Nanobody edits against a MaoC like domain-containing protein

Target, a MaoC like domain-containing protein: MLLGKTHKLGRKLEEISVGEKLSLTERIEDRDLLLYLGLTNDANPLYIQHDYASQTVYKKPIVPSIMLTGIITTAVSKYLPGPGSYIMKQEINFLKPVYHYATIQFLFEVTEINNDDQTVTIYVEAFDEIEERVLLANVLVSPPQII

Starting nanobody (VHH): QVQLVESGGGLVQAGGSLRLSCAASGRTSGIRTMGWYRQAPGKQRELVAAITLTGRTRYGDFVKGRFTISRGNAKNTVYLQMNSLSVEDTAVYYCAAEDISLSVGKVRKADDFDYWGQGTQVTVSS

Predicted complex (target, then binder):
Amino acid sequence: MLLGKTHKLGRKLEEISVGEKLSLTERIEDRDLLLYLGLTNDANPLYIQHDYASQTVYKKPIVPSIMLTGIITTAVSKYLPGPGSYIMKQEINFLKPVYHYATIQFLFEVTEINNDDQTVTIYVEAFDEIEERVLLANVLVSPPQII
Amino acid sequence: QVQLVESGGGLVQAGGSLRLSCAASGRTSGIRTMGWYRQAPGKQRELVAAITLTGRTRYGDFVKGRFTISRGNAKNTVYLQMNSLSVEDTAVYYCAAEDISLSVGKVRKADDFDYWGQGTQVTVSS
Repeated sequence: MLLGKTHKLGRKLEEISVGEKLSLTERIEDRDLLLYLGLTNDANPLYIQHDYASQTVYKKPIVPSIMLTGIITTAVSKYLPGPGSYIMKQEINFLKPVYHYATIQFLFEVTEINNDDQTVTIYVEAFDEIEERVLLANVLVSPPQII
Repeated sequence: QVQLVESGGGLVQAGGSLRLSCAASGRTSGIRTMGWYRQAPGKQRELVAAITLTGRTRYGDFVKGRFTISRGNAKNTVYLQMNSLSVEDTAVYYCAAEDISLSVGKVRKADDFDYWGQGTQVTVSS
């Protein structure tokens, strides 16, 4: 009997249906910014310098958009379709800046299954604490497949 | 802690129109998709229409363009405009709402609603 999760793959294409949904809630923490900076060397003053950001329309440092994208890719890898999934394409619109310590609700929905290409299209919306949309996305994913 | 109240049902002649309303109250911050289901005597409950928070819509196959779901500016109210009604549309119509706060981190099936109204009767006479 296998008790661990290390051998589980996500769901195959035939196990996924249009209309399946996933909801995730994430609080954006400062420590994640340090990891982003270390990984990417993206030290944009808009993300890290209060002096600069206070002089912009944003008024204080904002969360780098790629950090929000990481939450989307993590959801694909963990849940829908799950481990072994390959993201082939992402189209993302960032509609509203996100600030540190914000709580963001991410909603995922399977909108299309393409049997010829063996792909799933996942529509993503994310909302801030006042229920305003901060991003939308379409993600093209190849579910796990063993030959 | 979410309550759904339907209104606008009643008796209407075949070919006529009705507009149903549903208002959500209570702790509505987690409410996203809202929709309408119907159940005629002796039949299973079936989807009529659903609308997401951002306005994406779905309809049951039997609707065939006759009904339109919409969402009010406050986003906690949904409407169902029903045109070209026939006797076969006679049913109790239920409002439903999805609360994403109740199922975080779980993949949900389509039309997996958490809250239901008490229903409003629609009767279409010939």

The site lay mostly on target strands spanning Gly19 to Thr25, Gln105 to Thr111 and Tyr123 to Phe127, with helical Tyr79 and loop residues such as Leu80 and Glu131 nearby. Numbering is sequential along each chain and follows no antibody scheme. All structures and binding changes here were computed, and none was measured. Each candidate was made from the best design so far, called the template.

The first candidate carried Arg32→Leu in CDR1, where the arginine lay against target Leu107 and formed a salt bridge with Glu131. The edit was predicted to be damaging. No reliable pose emerged, but leucine could not have kept the salt bridge, which may have mattered.

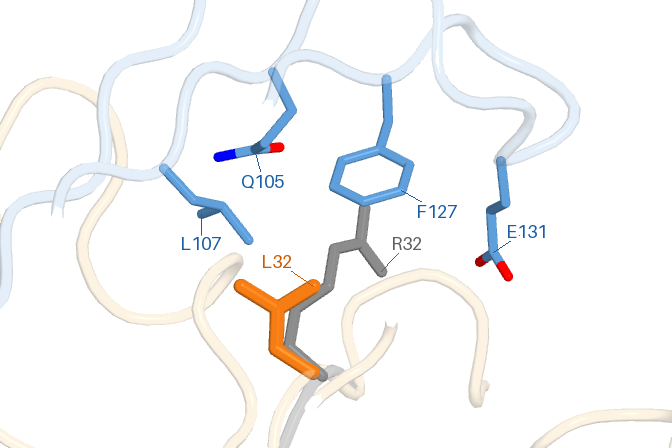
Arg32→Leu overlaid on the template's pose near target Leu107 and Glu131, with the old side chain gray, the new one orange and target residues blue. Here and below, any dashes link polar atoms that lie close in one sampled model; the discussion ignores those that don't recur across predictions.

Thr54→Tyr in CDR2 came with Val107→Gln in CDR3. The threonine had hydrogen-bonded to target Glu125 and touched Phe127, while the valine nestled against target Glu20, Tyr79 and Leu80. The pair was far inferior by the score and could not be placed confidently. A polar amide may suit the valine's largely hydrophobic patch poorly, though neither edit was isolated.

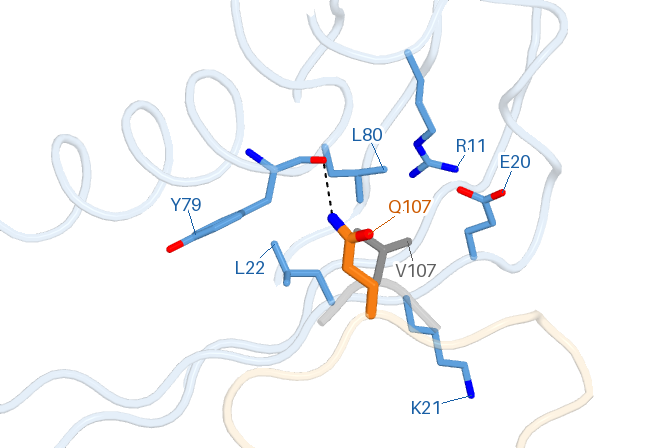
Val107→Gln beside target Glu20, Tyr79 and Leu80.

Arg32→Asn, Arg58→Tyr and Val104→Thr together replaced the partner of target Glu131, a positive charge near target Lys21 and a contact with target Leu24, respectively. The combination was predicted to be damaging, and its pose was uncertain. Any relief of charge repulsion was perhaps outweighed by losses at the other positions.

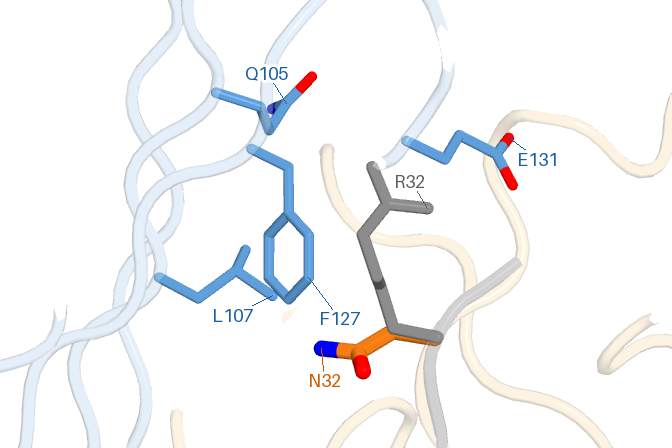
Arg32→Asn overlaid on the template's pose near target Leu107 and Glu131.

Arg32→Tyr and Ile100→Val changed two residues resting on target Leu107, with the CDR3 isoleucine also reaching target Ser23. This candidate was inferior by the score. Without a dependable pose, the lost charge and the smaller valine remained only possible causes.

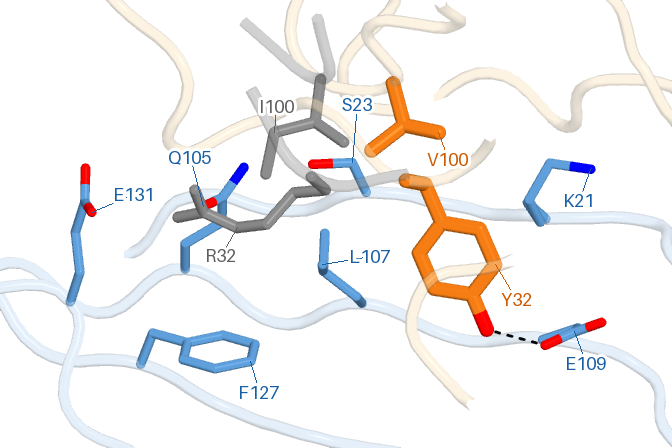
Arg32→Tyr and Ile100→Val near target Ser23, Leu107 and Glu131.

In CDR3, Val107→Pro replaced the residue against target Tyr79 and Leu80, and Asp111→Gly replaced one with no lasting target contact. The prediction was that they were severely damaging. The binding geometry was unresolved; proline restricts a backbone and glycine loosens it, so either could have disturbed the loop.

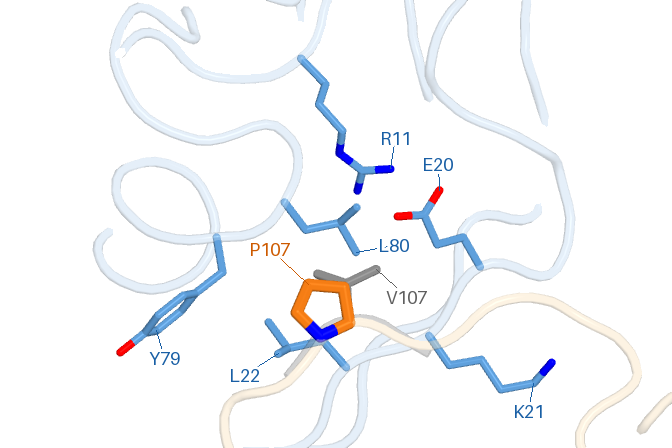
Val107→Pro beside target Glu20, Tyr79 and Leu80.

Ile100→Tyr enlarged the side chain lying on target Ser23 and Leu107. It was predicted to be advantageous, and this candidate became the template. The tyrosine kept both contacts, reached target Gln105 and gained a backbone hydrogen bond with Ser23. Elsewhere, binder Arg32 now touched target Lys21 and bonded to the Phe108 backbone, and binder Ala110 gained a backbone hydrogen bond with target Lys21. The broad ring probably covered the strand surface more fully.

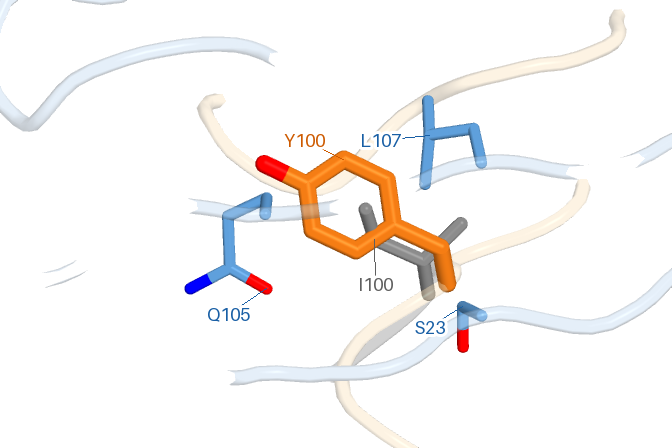
Ile100→Tyr beside target Ser23, Gln105 and Leu107.

Arg32→Tyr was next paired with Lys106→Ile in CDR3. The arginine had touched target Lys21 and Leu107 and bonded to the backbones of Leu22 and Phe108, whereas the lysine only grazed target Lys21 and Leu22. By the score, the pair was inferior. Tyr32 met target Leu107 and Phe127 and hydrogen-bonded to Glu125, binder Ile106 stayed peripheral, and binder Ala110 lost its bond. The new contacts apparently did not repay the lost backbone bonds.

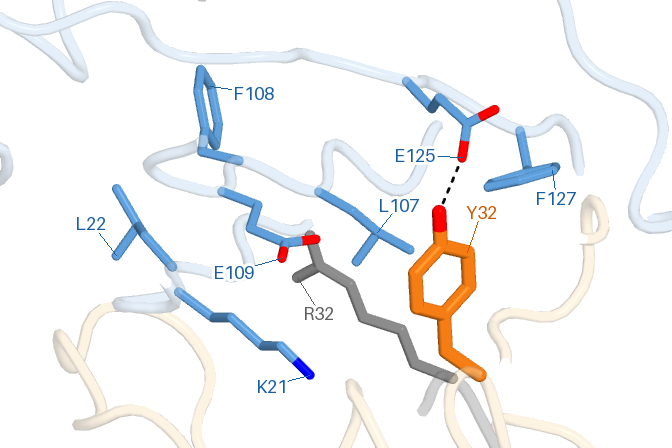
Arg32→Tyr among target Lys21, Leu107, Glu125 and Phe127.

Arg32→Tyr alone replaced the same arginine, with its bonds to the target backbone. It was predicted to be severely damaging and gave no trustworthy pose. Losing those bonds was a plausible cost, but the contacts did not explain why the version with Ile106 had suffered less.

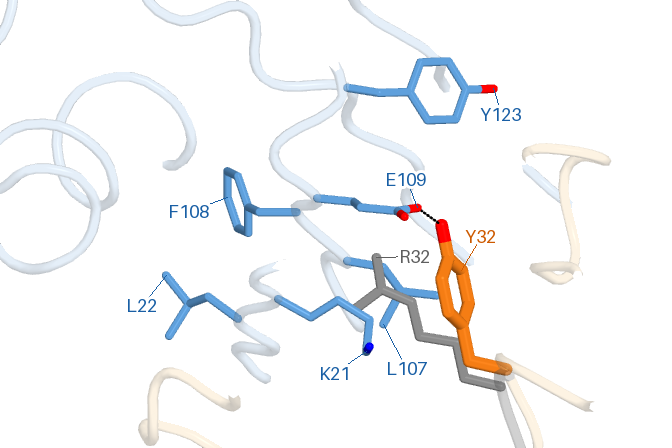
Arg32→Tyr near target Lys21, Leu22, Leu107 and Phe108.

Ser29→Met altered a CDR1 residue that just brushed target Glu131, while Val107→Ala shortened the side chain against target Glu20, Tyr79 and Leu80. The result was far inferior by the score, with no clear placement. Alanine may have left that patch underfilled, although the methionine could also have contributed.

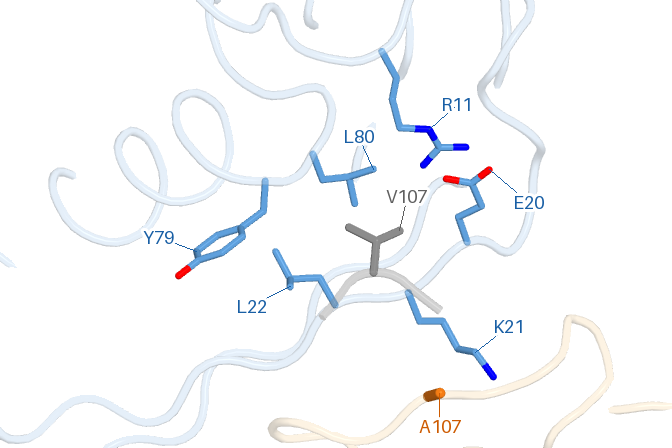
Val107→Ala overlaid on the template's pose beside target Glu20, Tyr79 and Leu80.

Ser29→Tyr and, in CDR2, Thr52→Asn changed residues in marginal contact with target Glu131 and Glu109, respectively. Together they were predicted to be damaging. Tyr29 leaned on target Glu131 and Asn52 hydrogen-bonded to target Glu109, but binder Arg32 lost its hold on target Lys21 and Phe108, and binder Ala110 lost its backbone bond. Gains at the margins seemed to come at the expense of established contacts.

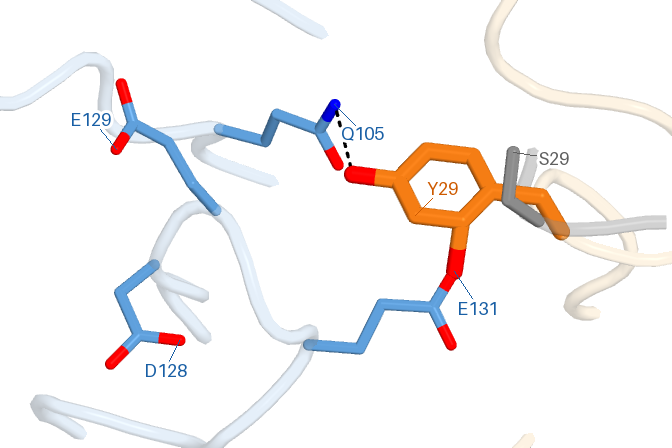
Ser29→Tyr near target Asp128, Glu129 and Glu131.

Another candidate combined Arg32→Tyr with Thr33→Arg, replacing the backbone-bonding arginine and a neighbor that scarcely reached target Lys21. It was superior by the score, and both edits entered the template. Tyr32 lay on target Leu107 and Phe127 and bonded to Glu125, while Arg33 formed a salt bridge with target Glu109 despite the nearby positive Lys21. Binder Arg108, Lys109 and Asp112 gained contacts along target Glu20 and Lys21, though Tyr100 stopped packing against target Ser23. Since Tyr32 alone had fared badly, Arg33 made the difference, possibly by giving CDR1 a new charged anchor.

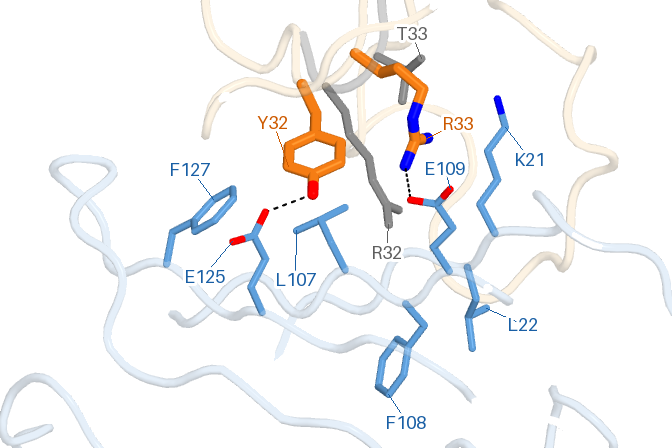
Arg32→Tyr and Thr33→Arg among target Lys21, Leu107, Glu109, Glu125 and Phe127.

Gly105→Tyr added a ring where the CDR3 backbone hydrogen-bonded to that of target Ser23. The edit was predicted to be highly damaging. No pose was convincing, but a bulky side chain may have kept the two backbones apart.

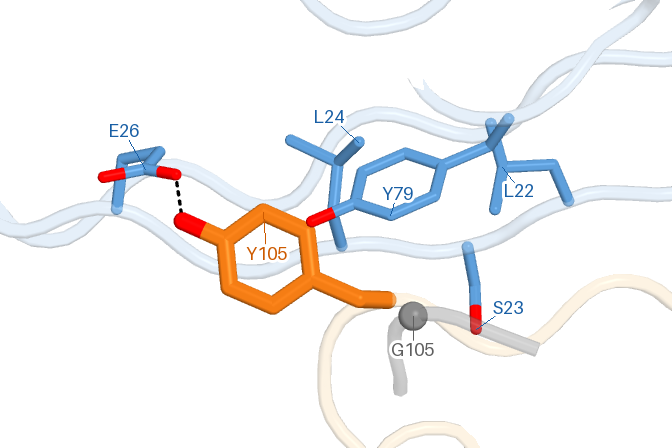
Gly105→Tyr beside target Leu22, Ser23, Leu24 and Tyr79.

Ala110→Gln lengthened a CDR3 residue that touched target Gly19 and made a backbone hydrogen bond with Lys21. The candidate was inferior by the score. Glutamine kept both interactions, so the contacts left the decline unexplained.

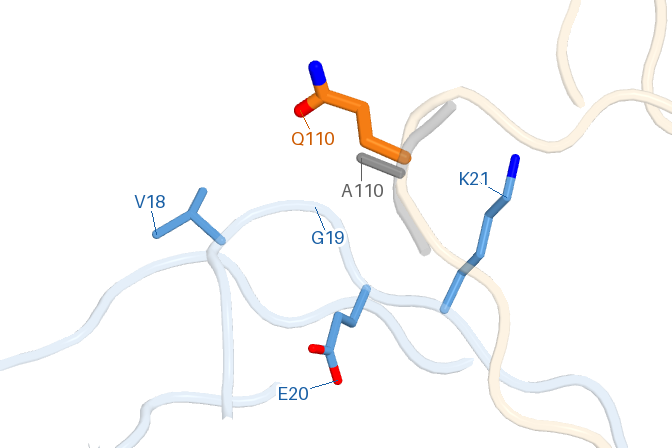
Ala110→Gln beside target Gly19, Glu20 and Lys21.

Gly30→Asn, Thr54→Tyr and Lys106→Ile were made together. The threonine had touched and hydrogen-bonded to target Glu125, while the CDR1 glycine only skimmed target Glu131 and the lysine target Lys21 and Leu22. The set was predicted to be advantageous and was carried forward. Tyr54 spread over target Glu125, Phe127, Glu131 and Arg133 and bonded to the Glu131 backbone, whereas binder Asn30 and Ile106 made little or no contact. Binder Tyr100 shifted from target Leu107 to Phe127, which binder Leu53 released, and binder Val107 reached target Leu22. Tyr54 seemed the likeliest contributor, but no candidate isolated it.

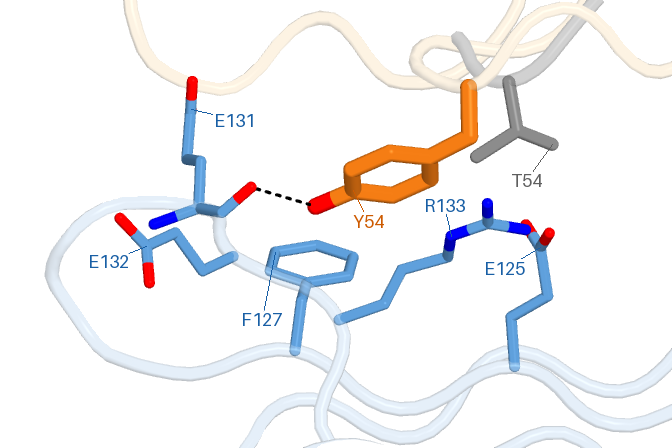
Thr54→Tyr among target Glu125, Phe127, Glu131 and Arg133.

Ser29→Asn, Arg33→Gln and Tyr100→Glu replaced a faint contact with target Glu131, the salt bridge to target Glu109 and the ring on target Gln105 and Phe127. By the score this was far inferior, and the complex could not be modelled with confidence. Removing a bridge and a ring while adding negative charge near an acidic surface was a plausible cause.

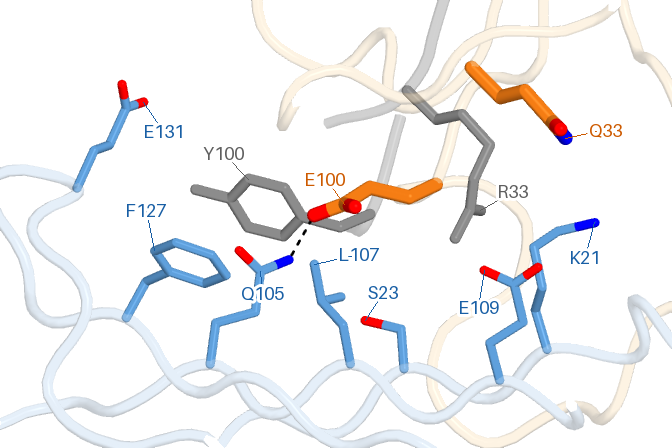
Tyr100→Glu and Arg33→Gln near target Gln105, Glu109 and Phe127.

Gly105→Ile put a branched side chain on the residue paired with the target Ser23 backbone. It was predicted to be severely damaging, with no reliable pose. As with tyrosine, the position probably lacked room or needed a backbone shape that favors glycine.

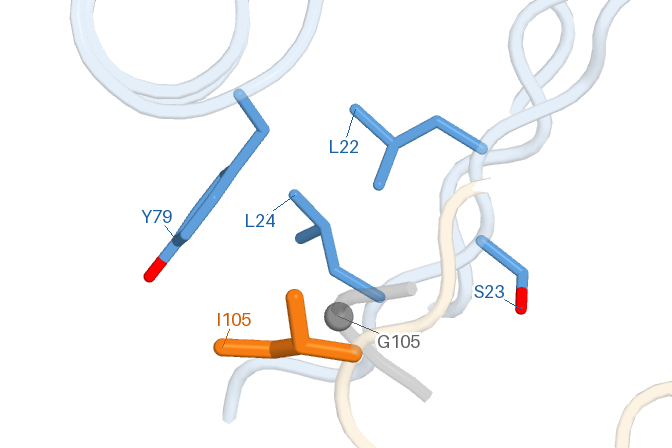
Gly105→Ile beside target Leu22, Ser23, Leu24 and Tyr79.

The best design carried Gly30→Asn, Arg32→Tyr, Thr33→Arg, Thr54→Tyr, Ile100→Tyr and Lys106→Ile. It was far superior to the start by the score, and its interface was predicted with confidence.

Its sequence was: QVQLVESGGGLVQAGGSLRLSCAASGRTSNIYRMGWYRQAPGKQRELVAAITLYGRTRYGDFVKGRFTISRGNAKNTVYLQMNSLSVEDTAVYYCAAEDYSLSVGIVRKADDFDYWGQGTQVTVSS

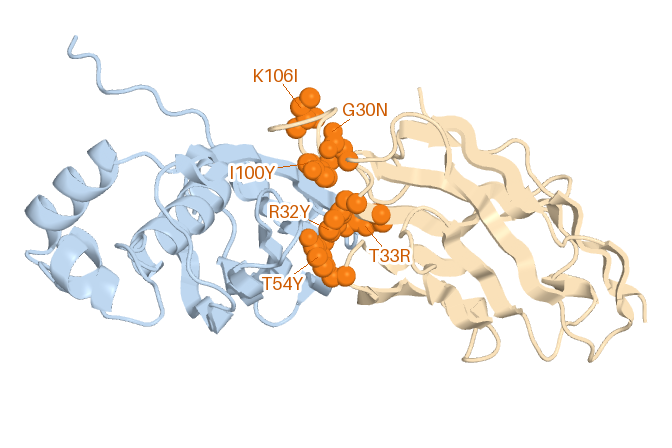
The whole final complex, with the target pale blue, the binder pale orange and side chains that differ from the start as orange spheres.

Overall, the predictions favored a binder whose CDR3 paired backbone to backbone with target Ser23 and Lys21, through Gly105 and Arg108, and whose Val107 rested against target Leu22, Tyr79 and Leu80. They favored tyrosines at binder positions 32, 54 and 100 around target Phe127, although Tyr32 was an improvement only alongside Arg33. Complementary charges completed the modelled interface, with binder Arg33, Arg56 and Arg58 bridging to target Glu109 and binder Glu98 to target Lys21. On the binder, the predictions argued against bulk at position 105, glutamine at 110 and added edge contacts that displace existing ones. They also disfavored replacing Val107, though that was only tried alongside other edits.